Editing a nanobody against an MmcQ/YjbR family protein

The target is an MmcQ/YjbR family DNA-binding protein from Pseudomonadota.

Target sequence: MTFDDVRKLTLAWPEVEDGTSYGTSALKVRKKMLARLKEDGDSLVMPGIPADERDMLVASQPKVFYFTDHYKDYPMVLIRLSKTKRATVEPLLRRQWRALASKAAVRAFDHSQKS

Starting nanobody, numbered sequentially rather than by an antibody scheme: EVQLVESGGGLVQPGGSLRLSCAASGRTFSIGRMAWYRQAPGKGRELVAGIFHDGHTNYADSVKGRFTISRDNAKNTLYLQMNSLRPEDTAVYYCAAVDLATLLYIASDNDDDKYWGQGTLVTVSS

This is the structural model for those sequences.
């Protein structure tokens, strides 16, 4: 998948905004980082992934999930978008969106999905 | 904490060159991005060039092909090589740094979320 696929997926969610941060493409929720395109043009920088979960993701799919030494102490993971599919990435993005969005926006989204 | 000290500014003729330096000290391992900004008299501060901790660079269109950003990790020093200088490049040049946490979590790219040096004046005139 590409970063444009991530845009199309997440911009359907309330309070998600597309833009740039630090000279790269970024998806934002209430001025906080939902995800950023890494400067390599392929990797997704995804905050909000606890270290234990990151280690499990990296062990299970090391061609897809990784991190660099500078980030080892931060709750985040890097995702090689060209090596993965929506089904792998969407649950992680949705969890981060639910943590960043207002409770009202999350409730409104949940109600729309029941129909 | 990170401290930034710029040097290398001065007076130069059009077509000349200068090399700016920015010495970083403190918790420099946690820096995720460094950049040069400039502010001309009566204007807002603008990005000139940036470099990420992985070595990727980006440049303002007005300086592409003339300016080169680089970093010496052993010395924790950021450089800006400025060639083919024009009167329009006259400004105070500022070194800035963004730590990894800010780069990860803060999407707004505000001045308040950066470390700043004191600035160094570059004047390009005949």
């Amino acid at each position: 998948m590409t970063f444009d696929d991530v845009r199309k997926l997440t911009l359907a969610w309330p309070e998600v905004e597309d833009g740039t941060s630090y000279g790269t493409s970024a998806l934002k929720v209430r001025k906080k980082m939902l995800a950023r395109l890494k400067e390599d043009g392929d990797s997704l920088v995804m905050p909000g992934i606890p270290a234990d979960e990151r280690d499990m993701l990296v062990a299970s799919q090391p061609k897809v999930f990784y991190f660099t030494d500078h980030y080892k102490d931060y709750p985040m993971v890097l995702i090689r978008l060209s090596k993965t599919k929506r089904a792998t990435v969407e649950p992680l993005l949705r969890r981060q969106w639910r943590a960043l969005a207002s409770k009202a926006a999350v409730r409104a989204f949940d109600h729309s999905q029941k129909s | 904490e990170v401290q930034l000290v710029e040097s290398g500014g001065g007076l130069v003729q059009p077509g000349g060159s200068l090399r700016l330096s920015c010495a970083a000290s403190g918790r420099t391992f946690s820096i995720g991005r460094m950049a040069w900004y400039r502010q001309a008299p009566g204007k807002g501060r603008e990005l000139v060039a940036g470099i990420f901790h992985d070595g990727h660079t980006n440049y303002a269109d007005s300086v592409k092909g003339r300016f080169t950003i680089s970093r010496d990790n052993a010395k924790n020093t950021l450089y800006l090589q400025m060639n083919s200088l024009r009167p329009e490049d006259t400004a105070v040049y500022y070194c800035a740094a963004v730590d990894l946490a800010t780069l990860l979590y803060i999407a707004s790219d505000n001045d308040d979320d950066k470390y700043w040096g004191q600035g160094t004046l570059v004047t390009v005139s005949s």

Every structure here is predicted, and every effect comes from comparing modelled interfaces rather than from measurement.

1. Problem: What does Ala107Gln do in the binder's CDR3 loop? Solution: The predicted effect is strongly negative. Ala107 nestles against target Lys28, Lys32 and Met33, and its backbone hydrogen-bonds to Ser21, Lys28 and Lys31. The mutant cannot be placed reliably, suggesting that glutamine is too large for this close approach.

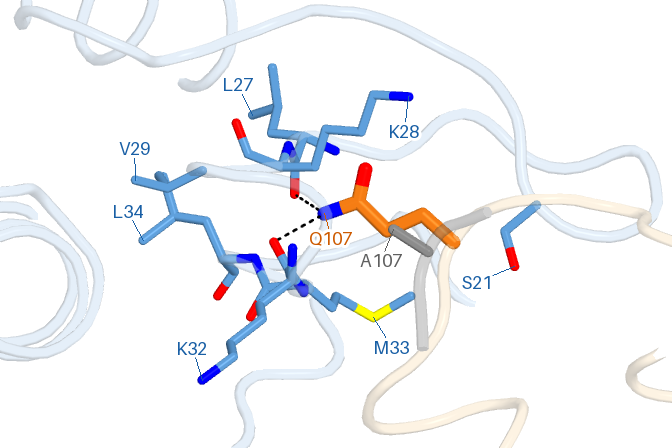
Ala107Gln, with the old side chain gray, the new one orange, and target residues including Lys28 and Met33 blue. Here and below, any dashes link polar atoms that lie close in one sampled model; the text follows the consensus of the predictions, so the two can differ.

2. Problem: How does CDR3 respond to Leu100Pro with Ala107Pro? Solution: Predicted affinity is far lower. Leu100 normally rests on target His70, Tyr71 and Tyr74, but this mutant has no convincing binding position. Proline restricts the backbone and lacks an amide hydrogen, so either edit could disturb the loop.

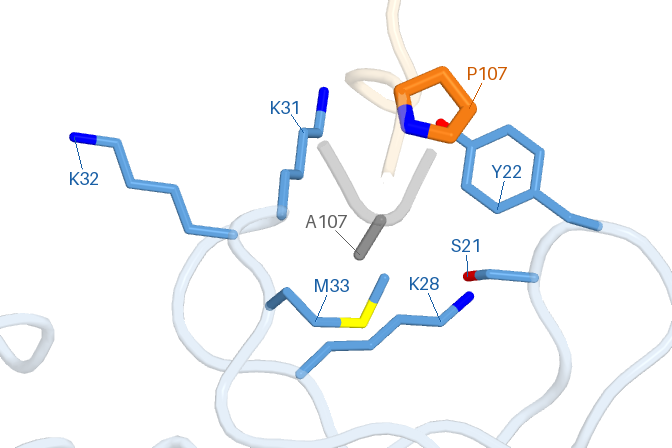
Ala107Pro, overlaid on the earlier pose, near target Lys28, Lys31 and Met33.

3. Problem: What about Asp54Asn in CDR2 with Leu104Phe in CDR3? Solution: The pair is predicted to destabilize the complex severely. Beforehand, Asp54 forms a salt bridge with target Lys38, and Leu104 fits against Tyr71, Tyr74 and Met76. The new arrangement is uncertain; lost charge, added bulk or both may be responsible.

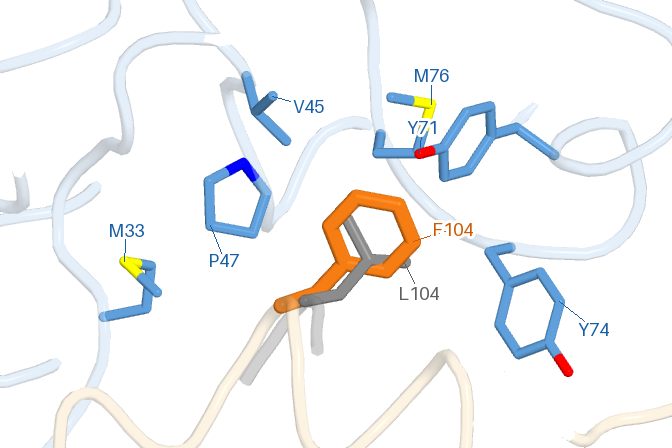
Leu104Phe among target Tyr71, Tyr74 and Met76.

4. Problem: What follows from Leu103Phe and Ala107Ile in CDR3? Solution: This mutant is much less likely to bind, by the model. Leu103 originally lies against target Tyr22 and Arg36, and no dependable pose emerges after the edits. Both enlarge side chains already touching the target, so crowding is plausible.

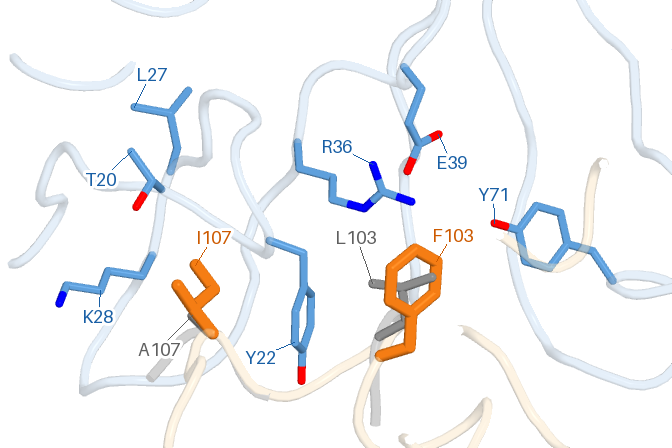
Ala107Ile and Leu103Phe with target Tyr22, Lys28 and Arg36.

5. Problem: How does Asn58Leu in CDR2 fare alongside Ala107Glu? Solution: The predicted effect is again very negative. Asn58 only grazes target Tyr22 and Gly23, and the mutant's placement is unresolved. Glutamate might seem suited to the target lysines around Ala107, but its size may outweigh that attraction, although the leucine could also contribute.

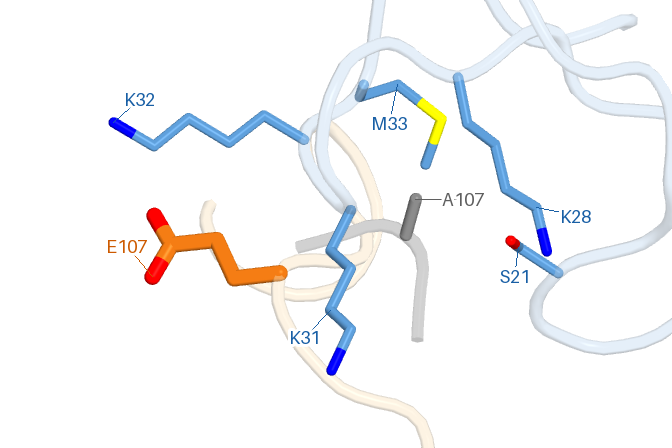
Ala107Glu, overlaid on the earlier pose, beside target Lys28, Lys31 and Lys32.

6. Problem: What happens with His53Met in CDR2 and Asp109Phe in CDR3? Solution: Predicted affinity is higher, and this mutant replaces the starting sequence as the working design. Met53 keeps the contact with target His70. Phe109 gives up aspartate's hydrogen bond to the Tyr22 backbone and lies across target Glu17, Asp18, Gly19, Ala26 and Lys28. Binder Ala107 loses its bonds to Ser21 and Lys28. The broader packing may compensate, but neither edit can be credited alone.

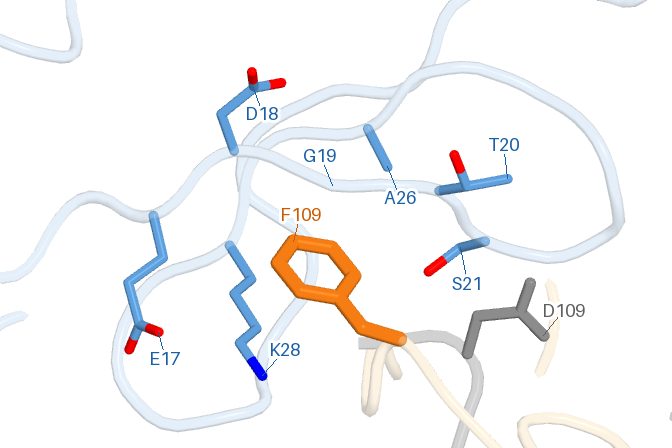
Asp109Phe, with the old binder overlaid on the new pose, near target Glu17, Gly19 and Lys28.

7. Problem: What do Ser108Pro and Asp112Thr do in CDR3? Solution: They are predicted to destabilize the complex greatly. Position 108 makes only glancing contact either way. Asp112 touches and hydrogen-bonds to target Ser21 and Tyr22, whereas Thr112 offers just a backbone bond to Tyr22. That loss, or proline's rigidity, could explain the result.

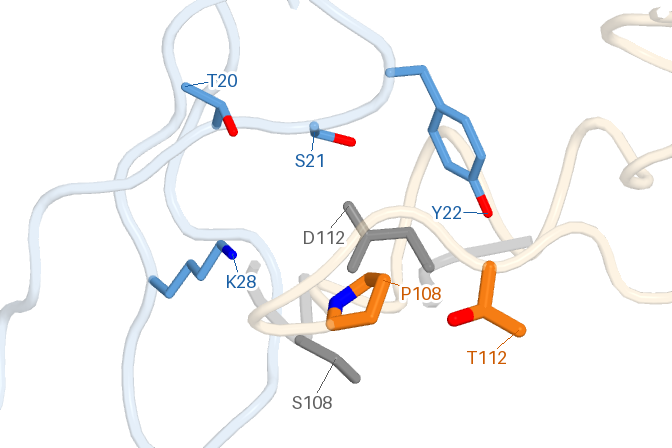
Asp112Thr and Ser108Pro near target Ser21, Tyr22 and Lys28.

8. Problem: What is the effect of Phe52Asp in CDR2? Solution: The predicted effect is strongly positive, and the edit joins the working design. Phe52 leans on target Tyr22 and Glu39; Asp52 forms a salt bridge with Lys38, while binder Arg33 gains one with Glu39. These pairings apparently outweigh the like charges now close together: Asp52 near target Glu39, and Arg33 near target Arg36.

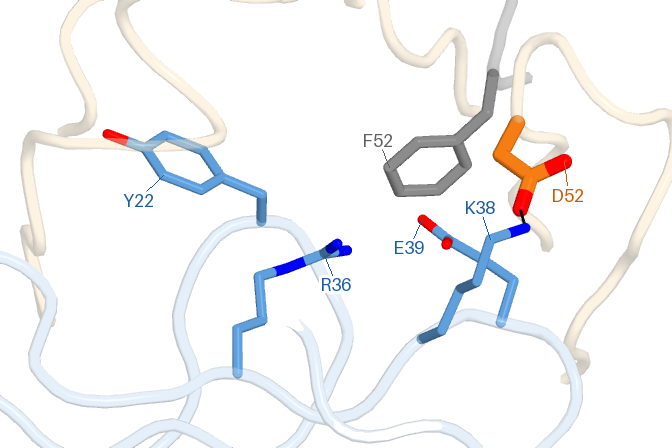
Phe52Asp with target Tyr22, Arg36, Lys38 and Glu39.

9. Problem: How does Arg33Tyr in CDR1 combine with Phe109Met? Solution: By the model, this mutant is far less likely to bind. Tyr33 retains the hydrogen bond to target Tyr22's backbone but, being neutral, loses the Glu39 salt bridge. Met109 merely brushes target Thr20 and Lys28, where the ring packed broadly. Either loss could matter.

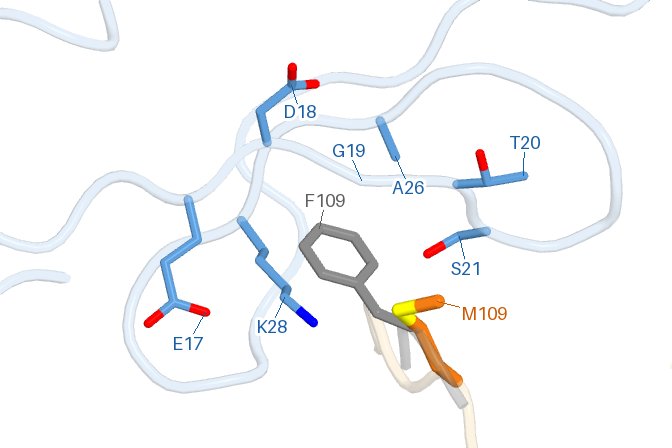
Phe109Met beside target Glu17, Thr20 and Lys28.

10. Problem: What comes of Asp52Leu with Asp54Glu in CDR2? Solution: Predicted affinity is much lower. In the working design, both aspartates pair with target Lys38, and Asp54 also hydrogen-bonds to Thr68. The mutant has no trustworthy pose, but removing one charge and extending the other probably upsets this arrangement.

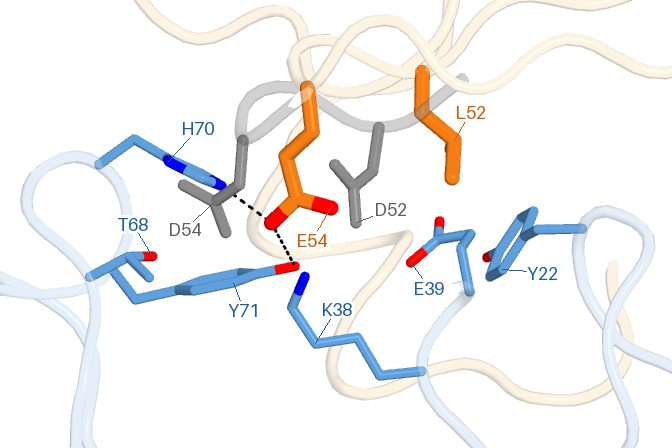
Asp54Glu and Asp52Leu near target Lys38, Glu39 and Thr68.

11. Problem: What about Arg33Lys together with Ala107Ser? Solution: The predicted effect is negative. Lys33 preserves the salt bridge to target Glu39 and the bond to Tyr22's backbone, but no longer packs against Tyr22. Ser107 keeps alanine's contacts and adds a hydrogen bond to target Ser21, which binder Phe109 stops resting on. The lost packing may cost more than the new bond returns.

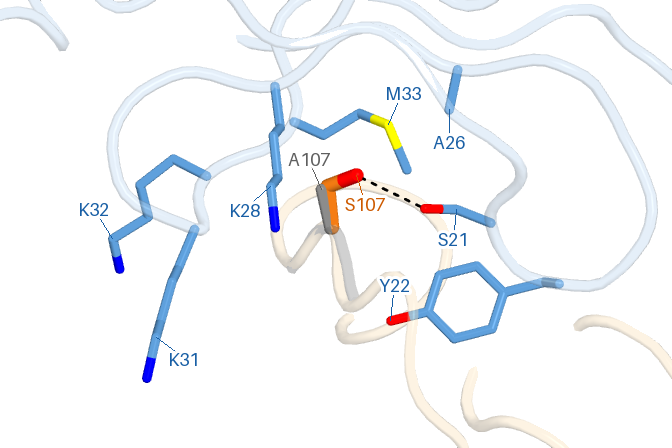
Ala107Ser with target Ser21, Lys28 and Met33.

12. Problem: What does Tyr105Phe change in CDR3? Solution: Predicted affinity is about the same, and the working design keeps tyrosine. The hydrogen bond to target Pro75's backbone disappears, but the ring still meets Pro47 and Pro75 and now touches Tyr74. The backbone pairing with Met33 also survives, so the hydroxyl seems dispensable.

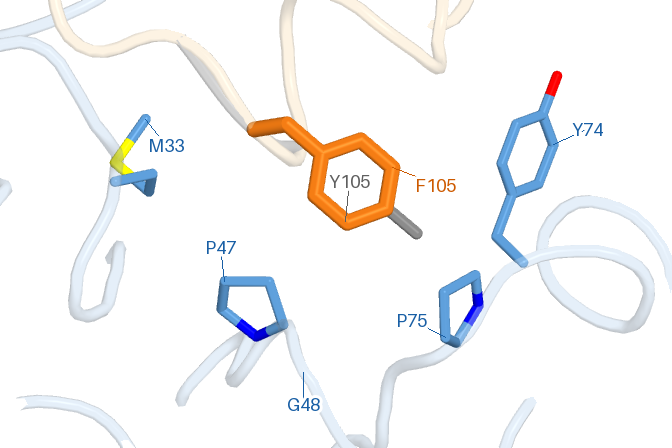
Tyr105Phe among target Met33, Pro47, Tyr74 and Pro75.

13. Problem: How does His56Tyr fare in CDR2? Solution: It is predicted to destabilize the complex substantially. Tyrosine still sits against target Glu39 and Asp40 but loses histidine's hydrogen bond to Lys38. Binder Arg33 also loses packing with target Glu39, as does framework Leu47 with target Gly23. Together these losses may account for the decline in this design.

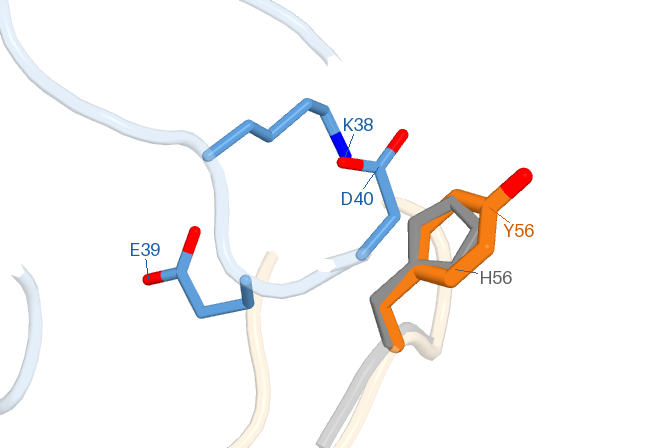
His56Tyr beside target Lys38, Glu39 and Asp40.

14. Problem: What if His56Tyr comes with the reversion Phe109Asp? Solution: The pair is predicted to stabilize the complex, and both edits enter the working design. Tyr56 makes the same contacts as in the previous mutant. Asp109 returns to target Tyr22, bonding to its backbone and touching Ser21, while binder Ala107 regains its Ser21 bond and Lys32 contact. Only position 109 separates this mutant from the previous one, so aspartate is favored when Tyr56 is present, perhaps because it reseats CDR3. The contacts do not explain how the two positions might influence each other.

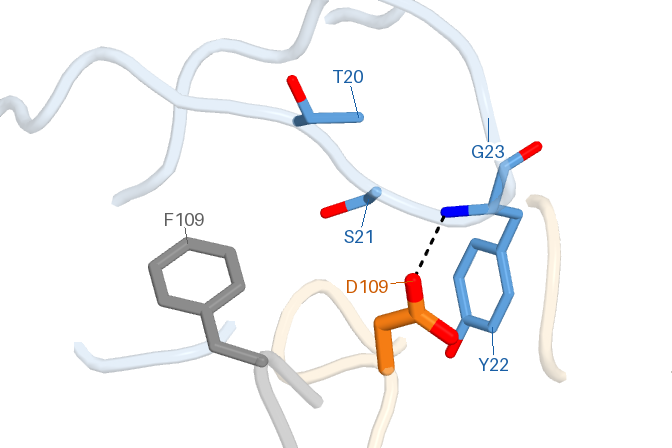
Phe109Asp, with the old binder overlaid on the new pose, near target Ser21 and Tyr22.

15. Problem: What does Ile106Gly do in CDR3? Solution: The predicted effect is sharply negative. Ile106 hydrogen-bonds to target Tyr22 through its backbone, yet glycine scarcely reaches the target. Neighboring Tyr105 and Ala107 lose their backbone pairings with target Met33 and Lys31, despite a new bond from binder Asp113 to Tyr22. Isoleucine probably holds the loop in a shape that flexible glycine cannot maintain.

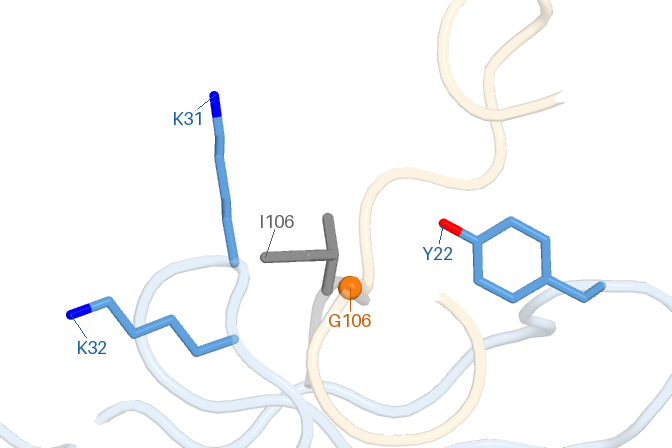
Ile106Gly near target Tyr22, Lys31 and Lys32.

The best design is mutant 14, which carries Phe52Asp, His53Met and His56Tyr and has far higher predicted affinity than the start.

Final sequence: EVQLVESGGGLVQPGGSLRLSCAASGRTFSIGRMAWYRQAPGKGRELVAGIDMDGYTNYADSVKGRFTISRDNAKNTLYLQMNSLRPEDTAVYYCAAVDLATLLYIASDNDDDKYWGQGTLVTVSS

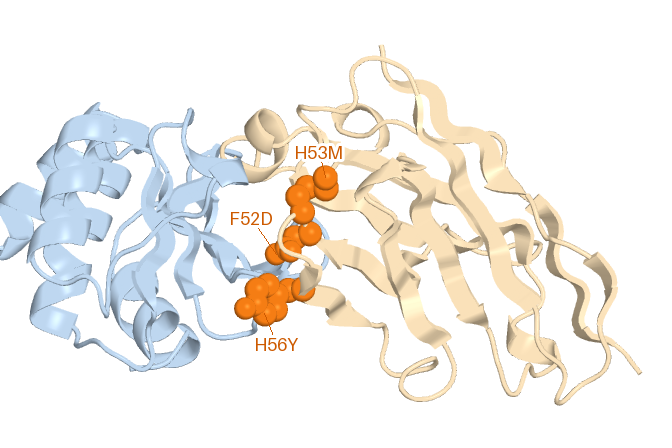
The final complex, with the target pale blue, the binder pale orange and side chains that differ from the start as orange spheres.

Against this target, the predictions favor a CDR3 that combines hydrophobic packing with backbone hydrogen bonds. Binder Leu100 and Leu104 cover target Tyr71 and Tyr74, while Val98 and Leu103 meet Tyr22. Position 105 accepts tyrosine or phenylalanine, Ile106 appears to support the loop, and 107 does best as a small alanine. Alongside Tyr56, position 109 favors aspartate over phenylalanine.

Outside CDR3, they favor complementary charges: aspartates at binder positions 52 and 54 for target Lys38, and arginine at 33 for Glu39. They argue against bulk at 107, glycine at 106, and pairing Tyr56 with Phe109. Adding CDR3 prolines or removing the salt bridges also looks risky, though those changes appear only in double mutants.